# Designing an antibody Fv against SirA

The target is SirA, the sporulation inhibitor of replication protein from Bacilli: MRIYSIFHIKKQYQSFVFGRERQLLEMVTTKEPALESSVSKQLSYLCEPIEGRMVQGVLYEHLKKSFPTIQWVNEYMKFEHQFKGGLKIKVCTYHLEAICEGSRMLDLDLFHSLSQMNDSFIAFNAEDSECGWLKPIKHASY

The starting Fv, with VH and VL each numbered sequentially: VH: QVQLQESGPGLVAPSQSLSITCTVSGFSLTSNDVNWVRQPPGKGLEWLGMINFYGSTWYNSALKSRLSISKDNSKSQVFLKMNSLHTDDTARYYCARLYRLIMDYWGQGTTVTVSS VL: DIVLTQSPASLSASVGETVTITCRASGNDPEFAAWYQQKQGKSPQLLVYYVDVLADGVPSRFSGSGSGTQYSLKINSLQPDDFGSYYCQHGPPTTTFGGGTKLEIK

The predicted pose of the binder on its target:
């Protein structure tokens, strides 16, 4: 099971966030419960609010072709496929929580769908210590 | 242990240029950012700019036409240059490390007086 | 650009009193907030970060709070060592400081 926190970085902060993804991942992976809420607030000032209806609409239109079962359970929009597995999406004010259980094709389908909306999505997977932009960011470094 | 130390000219004439060096130890400039902050006598803190670990720079918009920040990673040094000095540029100048969005370590500062 | 309005600009208080310093940011999104203490003739020192997290070695009589555009630093049971200047901060990558609060012994 893979759990992602996906943020929409403000355009003016892309160059600031680029290259420090690991520092931000380390902040998100803190084990101190009181600090977790404060860290989320600090990341959120770098981020656009998630337009929940728009994101859900885009995900539905892009994923309905590949997922025969789509339903709303509690706060989650669920997509199910007999071979790929299950994808659950919760929309928060400043991030998406995505739970991928099964094939890595779930992750690719999700990331492709979101990248059609914007170039500035970044995903963090705290458990597997993974982070990355959903689309490549141009940067004049090296 | 993390340390930052500023070194500057002390006294500079108006219309000249200011150069200050921040020498760092206990961390790498390839994984940390450095900010420049000044404080005129008896006044508050004023942010001047930042250089990140890639060498990209951000400046105070009111001052950016006169400011240049650069670094030498191999020497663990960050440089502040300010052109066209005015007496209002008299201040104590600090460098500070930025890590995880916070300025956690500051130098002791160096005083620069702009006077004829 | 974020503008930080810090109040009061100066404050006189006695040892043992409780004081509150406020910082108001322009804008309506969640705001980064940090607080710095500067004793006379010394460099600023980080006091509070991420709105309400105390820096290492900071006594628990200090507390930060706030959300949206308004943030506060509270100092319970003032000690002689607490007198000095306090600054709030927003940023990075561009950084803004509040105008400062000078806390003086009454």
């Amino acid at each position: 099971m893979r759990i992602y926190s996906i943020f929409h970085i403000k355009k003016q902060y892309q160059s600031f966030v680029f290259g420090r993804e690991r520092q931000l991942l380390e902040m998100v992976t803190t084990k101190e419960p009181a600090l977790e809420s404060s860290v989320s607030k600090q990341l959120s000032y770098l981020c656009e609010p998630i337009e929940g209806r728009m994101v859900q609409g885009v995900l539905y239109e892009h994923l309905k072709k590949s997922f025969p079962t789509i339903q709303w359970v509690n706060e989650y929009m669920k997509f199910e496929h007999q071979f790929k597995g299950g994808l659950k999406i919760k929309v928060c004010t400043y991030h998406l929580e995505a739970i991928c259980e099964g094939s890595r094709m779930l992750d690719l389908d999700l990331f492709h769908s979101l990248s059609q909306m914007n170039d500035s999505f970044i995903a963090f997977n705290a458990e597997d210590s993974e982070c990355g932009w959903l689309k490549p960011i141009k940067h004049a470094s090296y | 242990q993390v340390q930052l130390q500023e070194s500057g000219p002390g006294l500079v004439a108006p219309s000249q240029s200011l150069s200050i060096t921040c020498t760092v130890s206990g961390f790498s400039l390839t994984s940390n950012d450095v900010n420049w902050v000044r404080q005129p006598p008896g006044k508050g803190l004023e942010w001047l700019g930042m250089i990140n670990f890639y060498g990209s720079t951000w400046y105070n918009s009111a001052l950016k036409s006169r400011l240049s920040i650069s670094k030498d990673n191999s020497k663990s040094q960050v440089f502040l240059k300010m052109n066209s000095l005015h007496t209002d540029d008299t201040a104590r100048y600090y460098c500070a490390r930025l890590y995880r969005l916070i300025m956690d370590y500051w130098g002791q500062g160096t005083t620069v007086t702009v006077s004829s | 650009d974020i503008v930080l309005t810090q109040s009061p600009a100066s404050l006189s208080a006695s040892v043992g009193e409780t004081v509150t310093i406020t910082c108001r940011a322009s804008g309506n999104d969640p705001e980064f907030a940090a607080w710095y203490q500067q004793k006379q003739g010394k460099s600023p020192q980080l006091l509070v970060y991420y709105v309400d997290v105390l820096a290492d070695g900071v006594p628990s009589r200090f507390s930060g709070s706030g959300s949206g555009t308004q943030y506060s630093l509270k100092i319970n049971s003032l000690q002689p060592d607490d007198f000095g200047s306090y600054y709030c901060q927003h940023g990075p990558p561009t950084t803004t400081f509040g105008g400062g609060t000078k806390l003086e012994i009454k």

Nothing here is measured in a lab; every structure and outcome is a computer prediction.

## VL E31L

We look first at VL E31L, and the predicted call is much weaker binding. This CDR-L1 glutamate only grazes SirA's Q42 and Y45, yet with leucine there is no reliable pose. Such light contacts don't explain the loss.

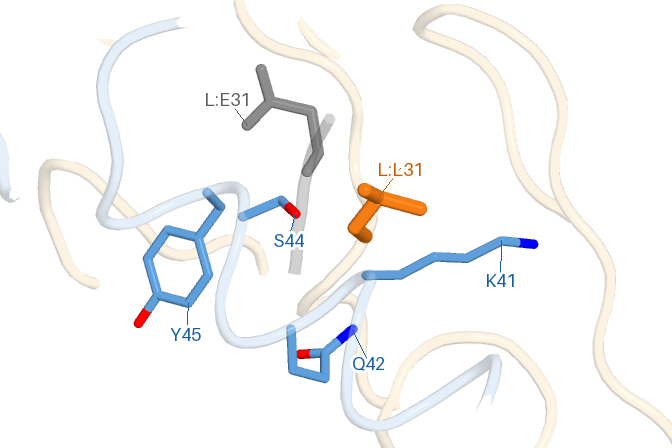
VL E31L overlaid on the earlier pose near Q42 and Y45, with the old side chain gray, the new one orange and SirA's residues blue. These views use one predicted model apiece and draw its polar contacts as dashes; a bond that most other predictions lack is treated as absent in the text.

## VH F53D

With VH F53D, expected affinity falls far below the incumbent's. The CDR-H2 phenylalanine lies against SirA's G19 and R20, and the aspartate candidate has no dependable placement. In this setting, a small charged group probably cannot replace the ring's packing.

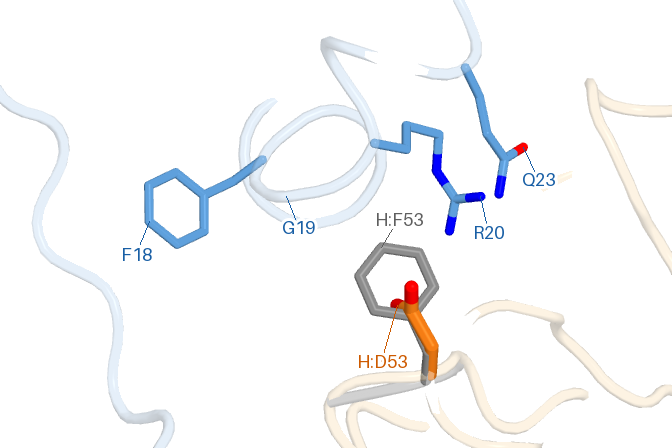
VH F53D overlaid on the earlier pose, beside SirA's G19 and R20.

## VH F53D and VL V53F

Together, VH F53D and VL V53F greatly weaken the predicted association. The second change enlarges a CDR-L2 valine that rests on SirA's L35. No convincing pose emerges, but the aspartate does that alone, so we learn little about VL F53.

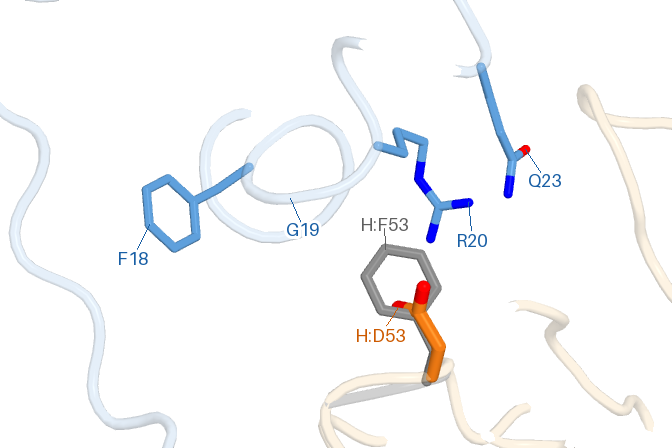
VH F53D overlaid on the earlier pose, near SirA's F18, G19, R20 and Q23.

## VH L101F and VL V53F

For VH L101F with VL V53F, modelled binding deteriorates sharply. The CDR-H3 leucine sits against SirA's F16 and M27, the valine against L35. With both enlarged, the pose becomes uncertain. Crowding is plausible, but we cannot assign it to either ring.

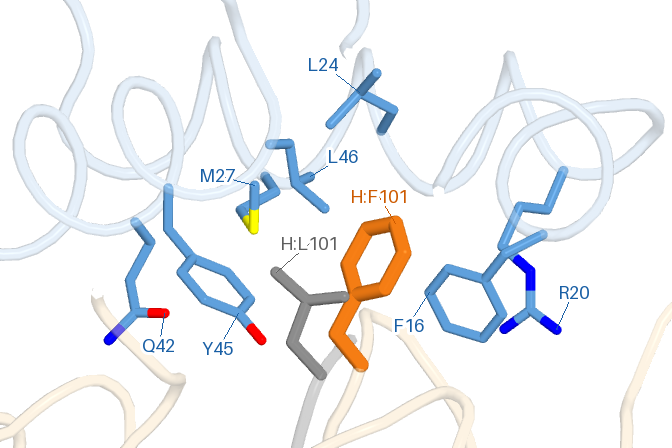
VH L101F, with SirA's F16, M27 and their neighbors.

## VH Y54L

VH Y54L is predicted to enhance affinity. The CDR-H2 tyrosine touches SirA's F18, G19, S141 and Y142, whereas leucine keeps only F18. A compact hydrophobic group may fit this pose more easily, though the contacts alone don't explain the gain. We carry it forward.

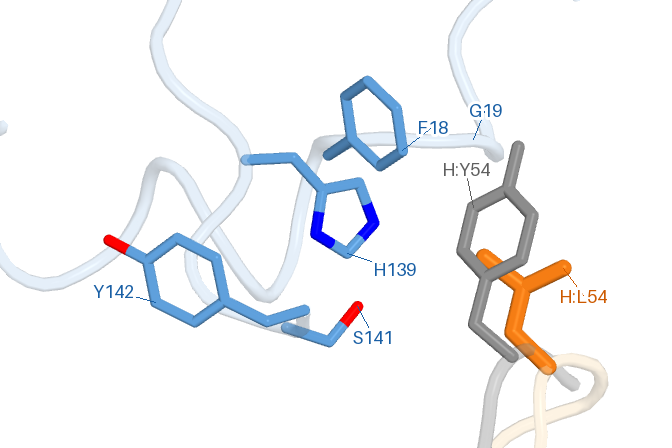
VH Y54L, with SirA's F18, G19, S141 and Y142.

## VH F53D with L54 in place

We try VH F53D on the new incumbent, and the prediction is much poorer binding. Giving up the ring on SirA's G19 and R20 again leaves no trustworthy pose, so the neighboring leucine does not compensate.

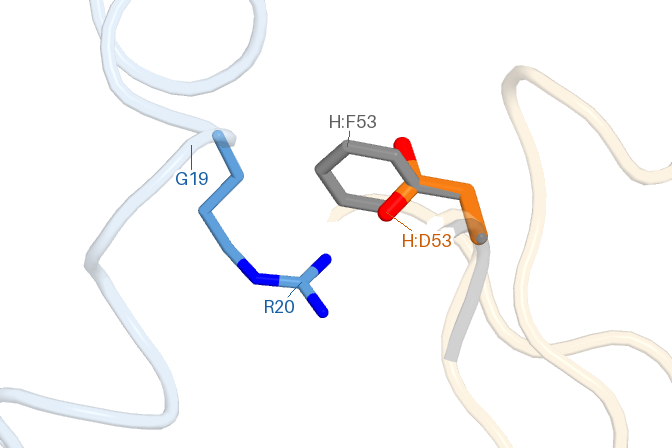
VH F53D overlaid on the earlier pose at SirA's G19 and R20.

## VH D33N, VH F53D and VL P30I

With VH D33N, VH F53D and VL P30I, expected affinity improves on the incumbent, and the pose shifts. In CDR-H1, D33 had a salt bridge to SirA's R20; asparagine instead hydrogen-bonds to the G19 backbone and packs against Q23. VH D53 now forms a salt bridge with SirA's R22. In CDR-L1, isoleucine gives up the proline's contacts with SirA's Y45 and Y94 and finds no lasting partner.

Nearby, VH N52 also bonds to the G19 backbone, while VH M50, W58 and L98 leave SirA's F16. The aspartate seems to need the new pose to reach its arginine. No change earns the credit alone, and all three stay.

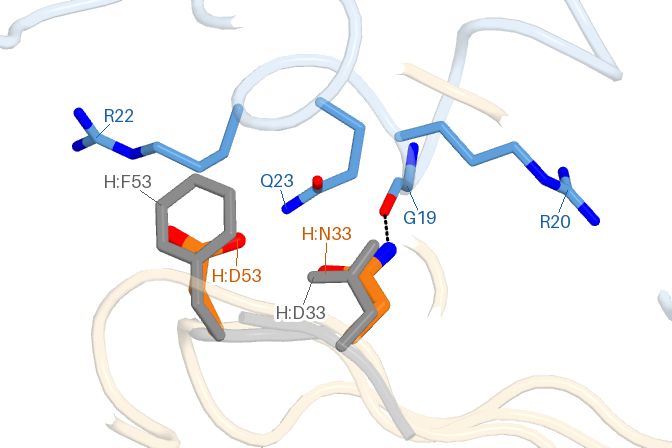
VH D33N and F53D, with the old binder overlaid on the new pose, beside SirA's G19, R20, R22 and Q23.

## VH L54Y

The reversal VH L54Y leaves the predicted association about the same. Leucine has no steady partner in the shifted pose. Tyrosine gains a hydrogen bond to SirA's E21, but VH W58 loses Y142 and VL D29 loses a backbone bond to Y13. These may cancel out, and we keep leucine.

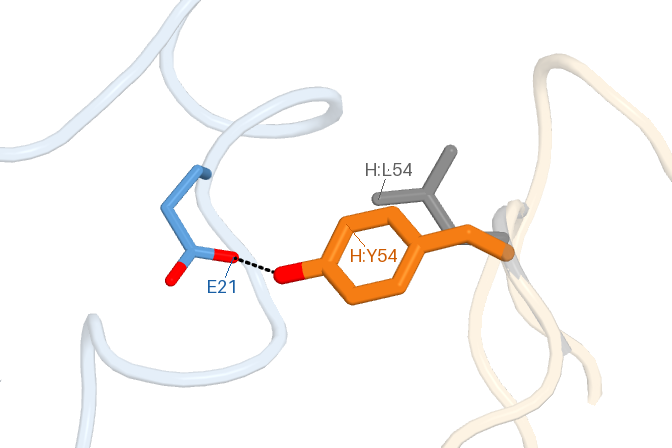
VH L54Y beside SirA's E21.

## VH W58V

For VH W58V, computed binding drops steeply. This CDR-H2 tryptophan covers SirA's F18, G19 and Y142, and with valine no firm pose is found. Valine is presumably too short to span that loop surface.

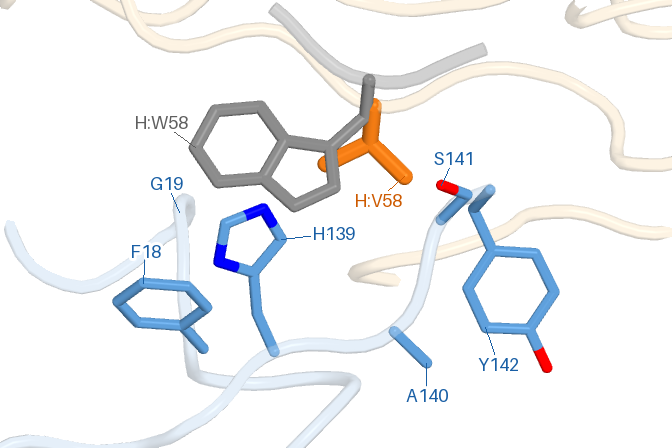
VH W58V overlaid on the earlier pose, near SirA's F18, G19 and Y142.

## VH R100F

VH R100F is predicted to reduce affinity severely. This CDR-H3 arginine packs along SirA's E26, M27 and T30, hydrogen-bonds to T30, forms a salt bridge with E32, and makes a backbone bond to Q23. Phenylalanine offers bulk without charge or side-chain hydrogen bonds, which probably explains why the candidate has no reliable pose.

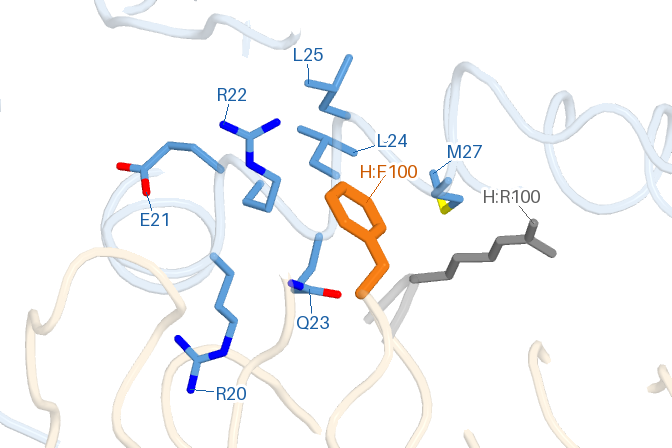
VH R100F overlaid on the earlier pose, near SirA's Q23 and M27.

## VL E31L in the shifted pose

We return to VL E31L, and the predicted call is stronger binding. The glutamate now packs against SirA's Y45 and makes a backbone bond to Q42. Leucine nestles among Y13, Q42, Y45 and L46, and neighboring VL F32 gains F16, although VH W58 loses Y142 and VL P92 loses L46.

This largely hydrophobic patch should suit leucine. The same change fared badly on the starting design, so its value apparently depends on the pose. It joins the incumbent.

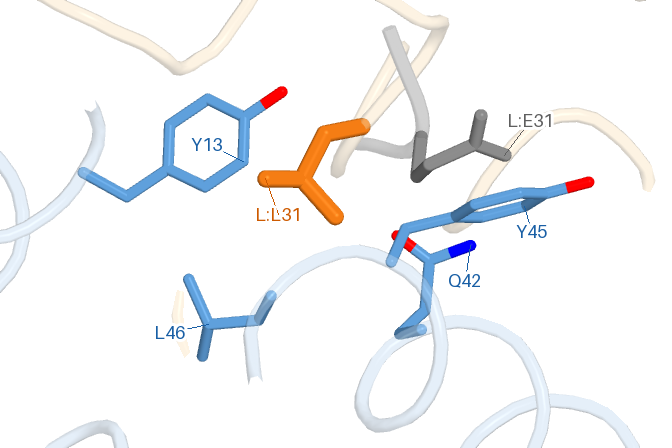
VL E31L among SirA's Y13, Q42, Y45 and L46.

## VH L101F and VL V51E

With VH L101F and VL V51E, expected affinity rises above the incumbent's. Phenylalanine keeps the leucine's contacts with SirA's F16, R20, Q23 and L24, adding M27 and a backbone bond to Q23. VH L98 trades its R20 contact for another backbone bond to Q23. In CDR-L2, valine merely brushes SirA's Q42, while glutamate reaches K41 for a salt bridge and Y45 for a hydrogen bond.

Fuller packing and charge pairing could each help, and we keep both changes. The earlier loss with L101F may reflect VL V53F or the older pose.

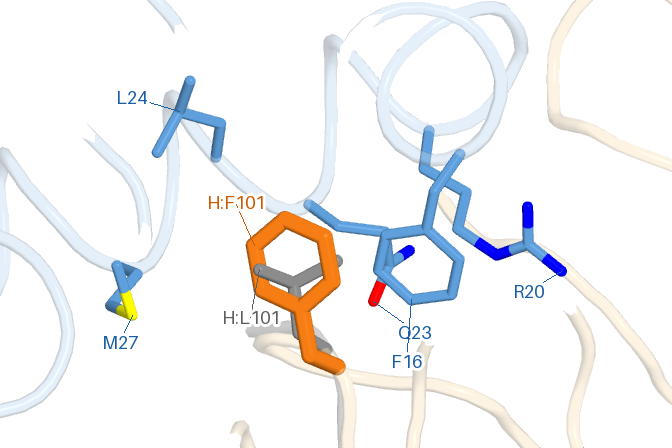
VH L101F among SirA's F16, R20, Q23, L24 and M27.

## VH T30S and VL Y50I

VH T30S with VL Y50I greatly weakens the modelled association. In CDR-H1, serine loses the threonine's faint touch on SirA's R22. In CDR-L2, isoleucine keeps S38 and Q42 but misses the tyrosine's contact with M27. VH N33 and L98 also lose interactions with Q23, and VH D53 its packing on R22. The missing ring is the likelier cause, though neither change is tested alone.

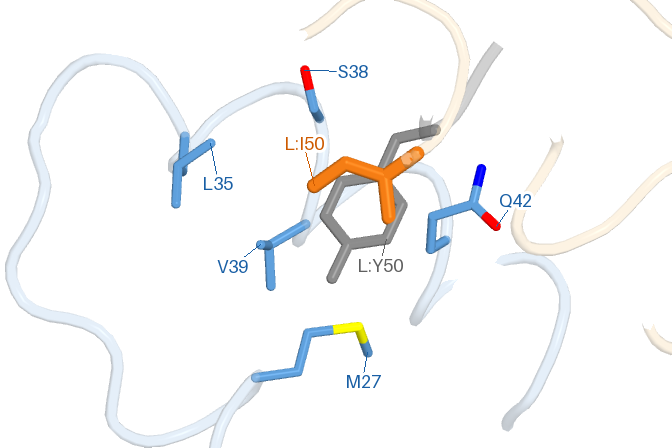
VL Y50I near SirA's M27, S38 and Q42.

## VH Y59M, VH Y99P and VL D52S

For VH Y59M, VH Y99P and VL D52S, predicted binding declines. VH position 59, in CDR-H2, has no steady contact either way. VL D52, in CDR-L2, skims SirA's S38 and K41; serine skims only S38.

The larger difference is in CDR-H3, where proline loses the tyrosine's backbone bond to SirA's Q23 and most of its packing on E26. VH L98 and R100 lose their Q23 bonds too, and R100 loses its E32 salt bridge while gaining a backbone bond to E26. Proline, rigid and lacking a backbone NH, is the natural suspect, but it is not isolated.

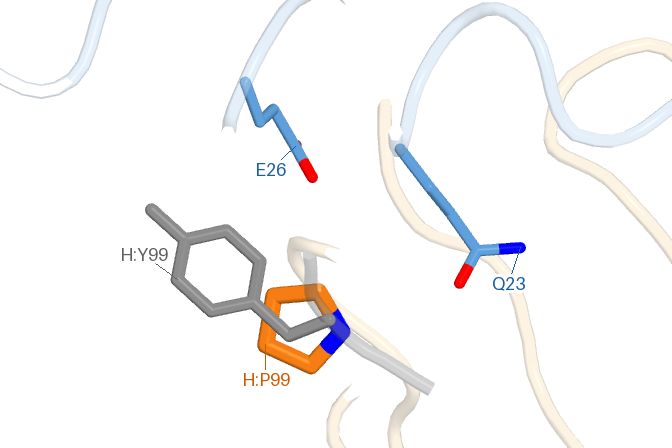
VH Y99P beside SirA's Q23 and E26.

## VL F32Y

VL F32Y is predicted to lower affinity. Both rings at this CDR-L1 position pack against SirA's F16, M27 and Q42 and keep a backbone bond to Q42, so the contacts don't explain the decline. The hydroxyl may be costly to bury.

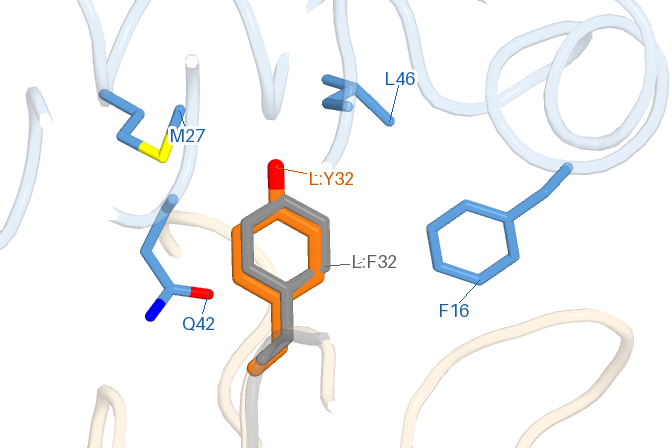
VL F32Y among SirA's F16, M27, Q42 and L46.

## What SirA wants from a binder

The best design carries VH D33N, F53D, Y54L and L101F, with VL P30I, E31L and V51E. It has a confidently modelled interface and is predicted to bind far better than the start: VH: QVQLQESGPGLVAPSQSLSITCTVSGFSLTSNNVNWVRQPPGKGLEWLGMINDLGSTWYNSALKSRLSISKDNSKSQVFLKMNSLHTDDTARYYCARLYRFIMDYWGQGTTVTVSS VL: DIVLTQSPASLSASVGETVTITCRASGNDILFAAWYQQKQGKSPQLLVYYEDVLADGVPSRFSGSGSGTQYSLKINSLQPDDFGSYYCQHGPPTTTFGGGTKLEIK

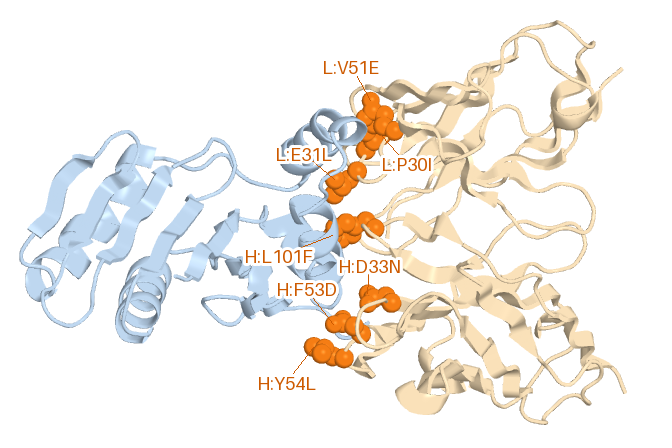
The final complex, with SirA pale blue, the binder pale orange and the changed side chains as orange spheres.

The predictions favor a hydrophobic center: phenylalanines at VH 101 and VL 32 against SirA's F16 and M27, and leucine at VL 31 against Y13, Y45 and L46. They also favor large aromatics at VH 58, over F18 and G19, and probably at VL 50, beside M27.

Around that center, the favored design pairs charges: VH R100 with SirA's E32, VH D53 with R22, and VL E51 with K41. The backbone of VH 98 to 101 bonds to SirA's Q23, and VH N33 and N52 bond to the G19 backbone. VH 54 accepts leucine or tyrosine in this pose.

The predictions argue against shrinking VH W58, replacing VH R100 with a hydrophobic ring, or adding a hydroxyl to VL F32. Less certainly, they discourage proline at VH 99 and phenylalanine at VL 53. They favor VH D53 and VL L31 only in the shifted pose, so a change that loses in one setting can be worth retrying in another.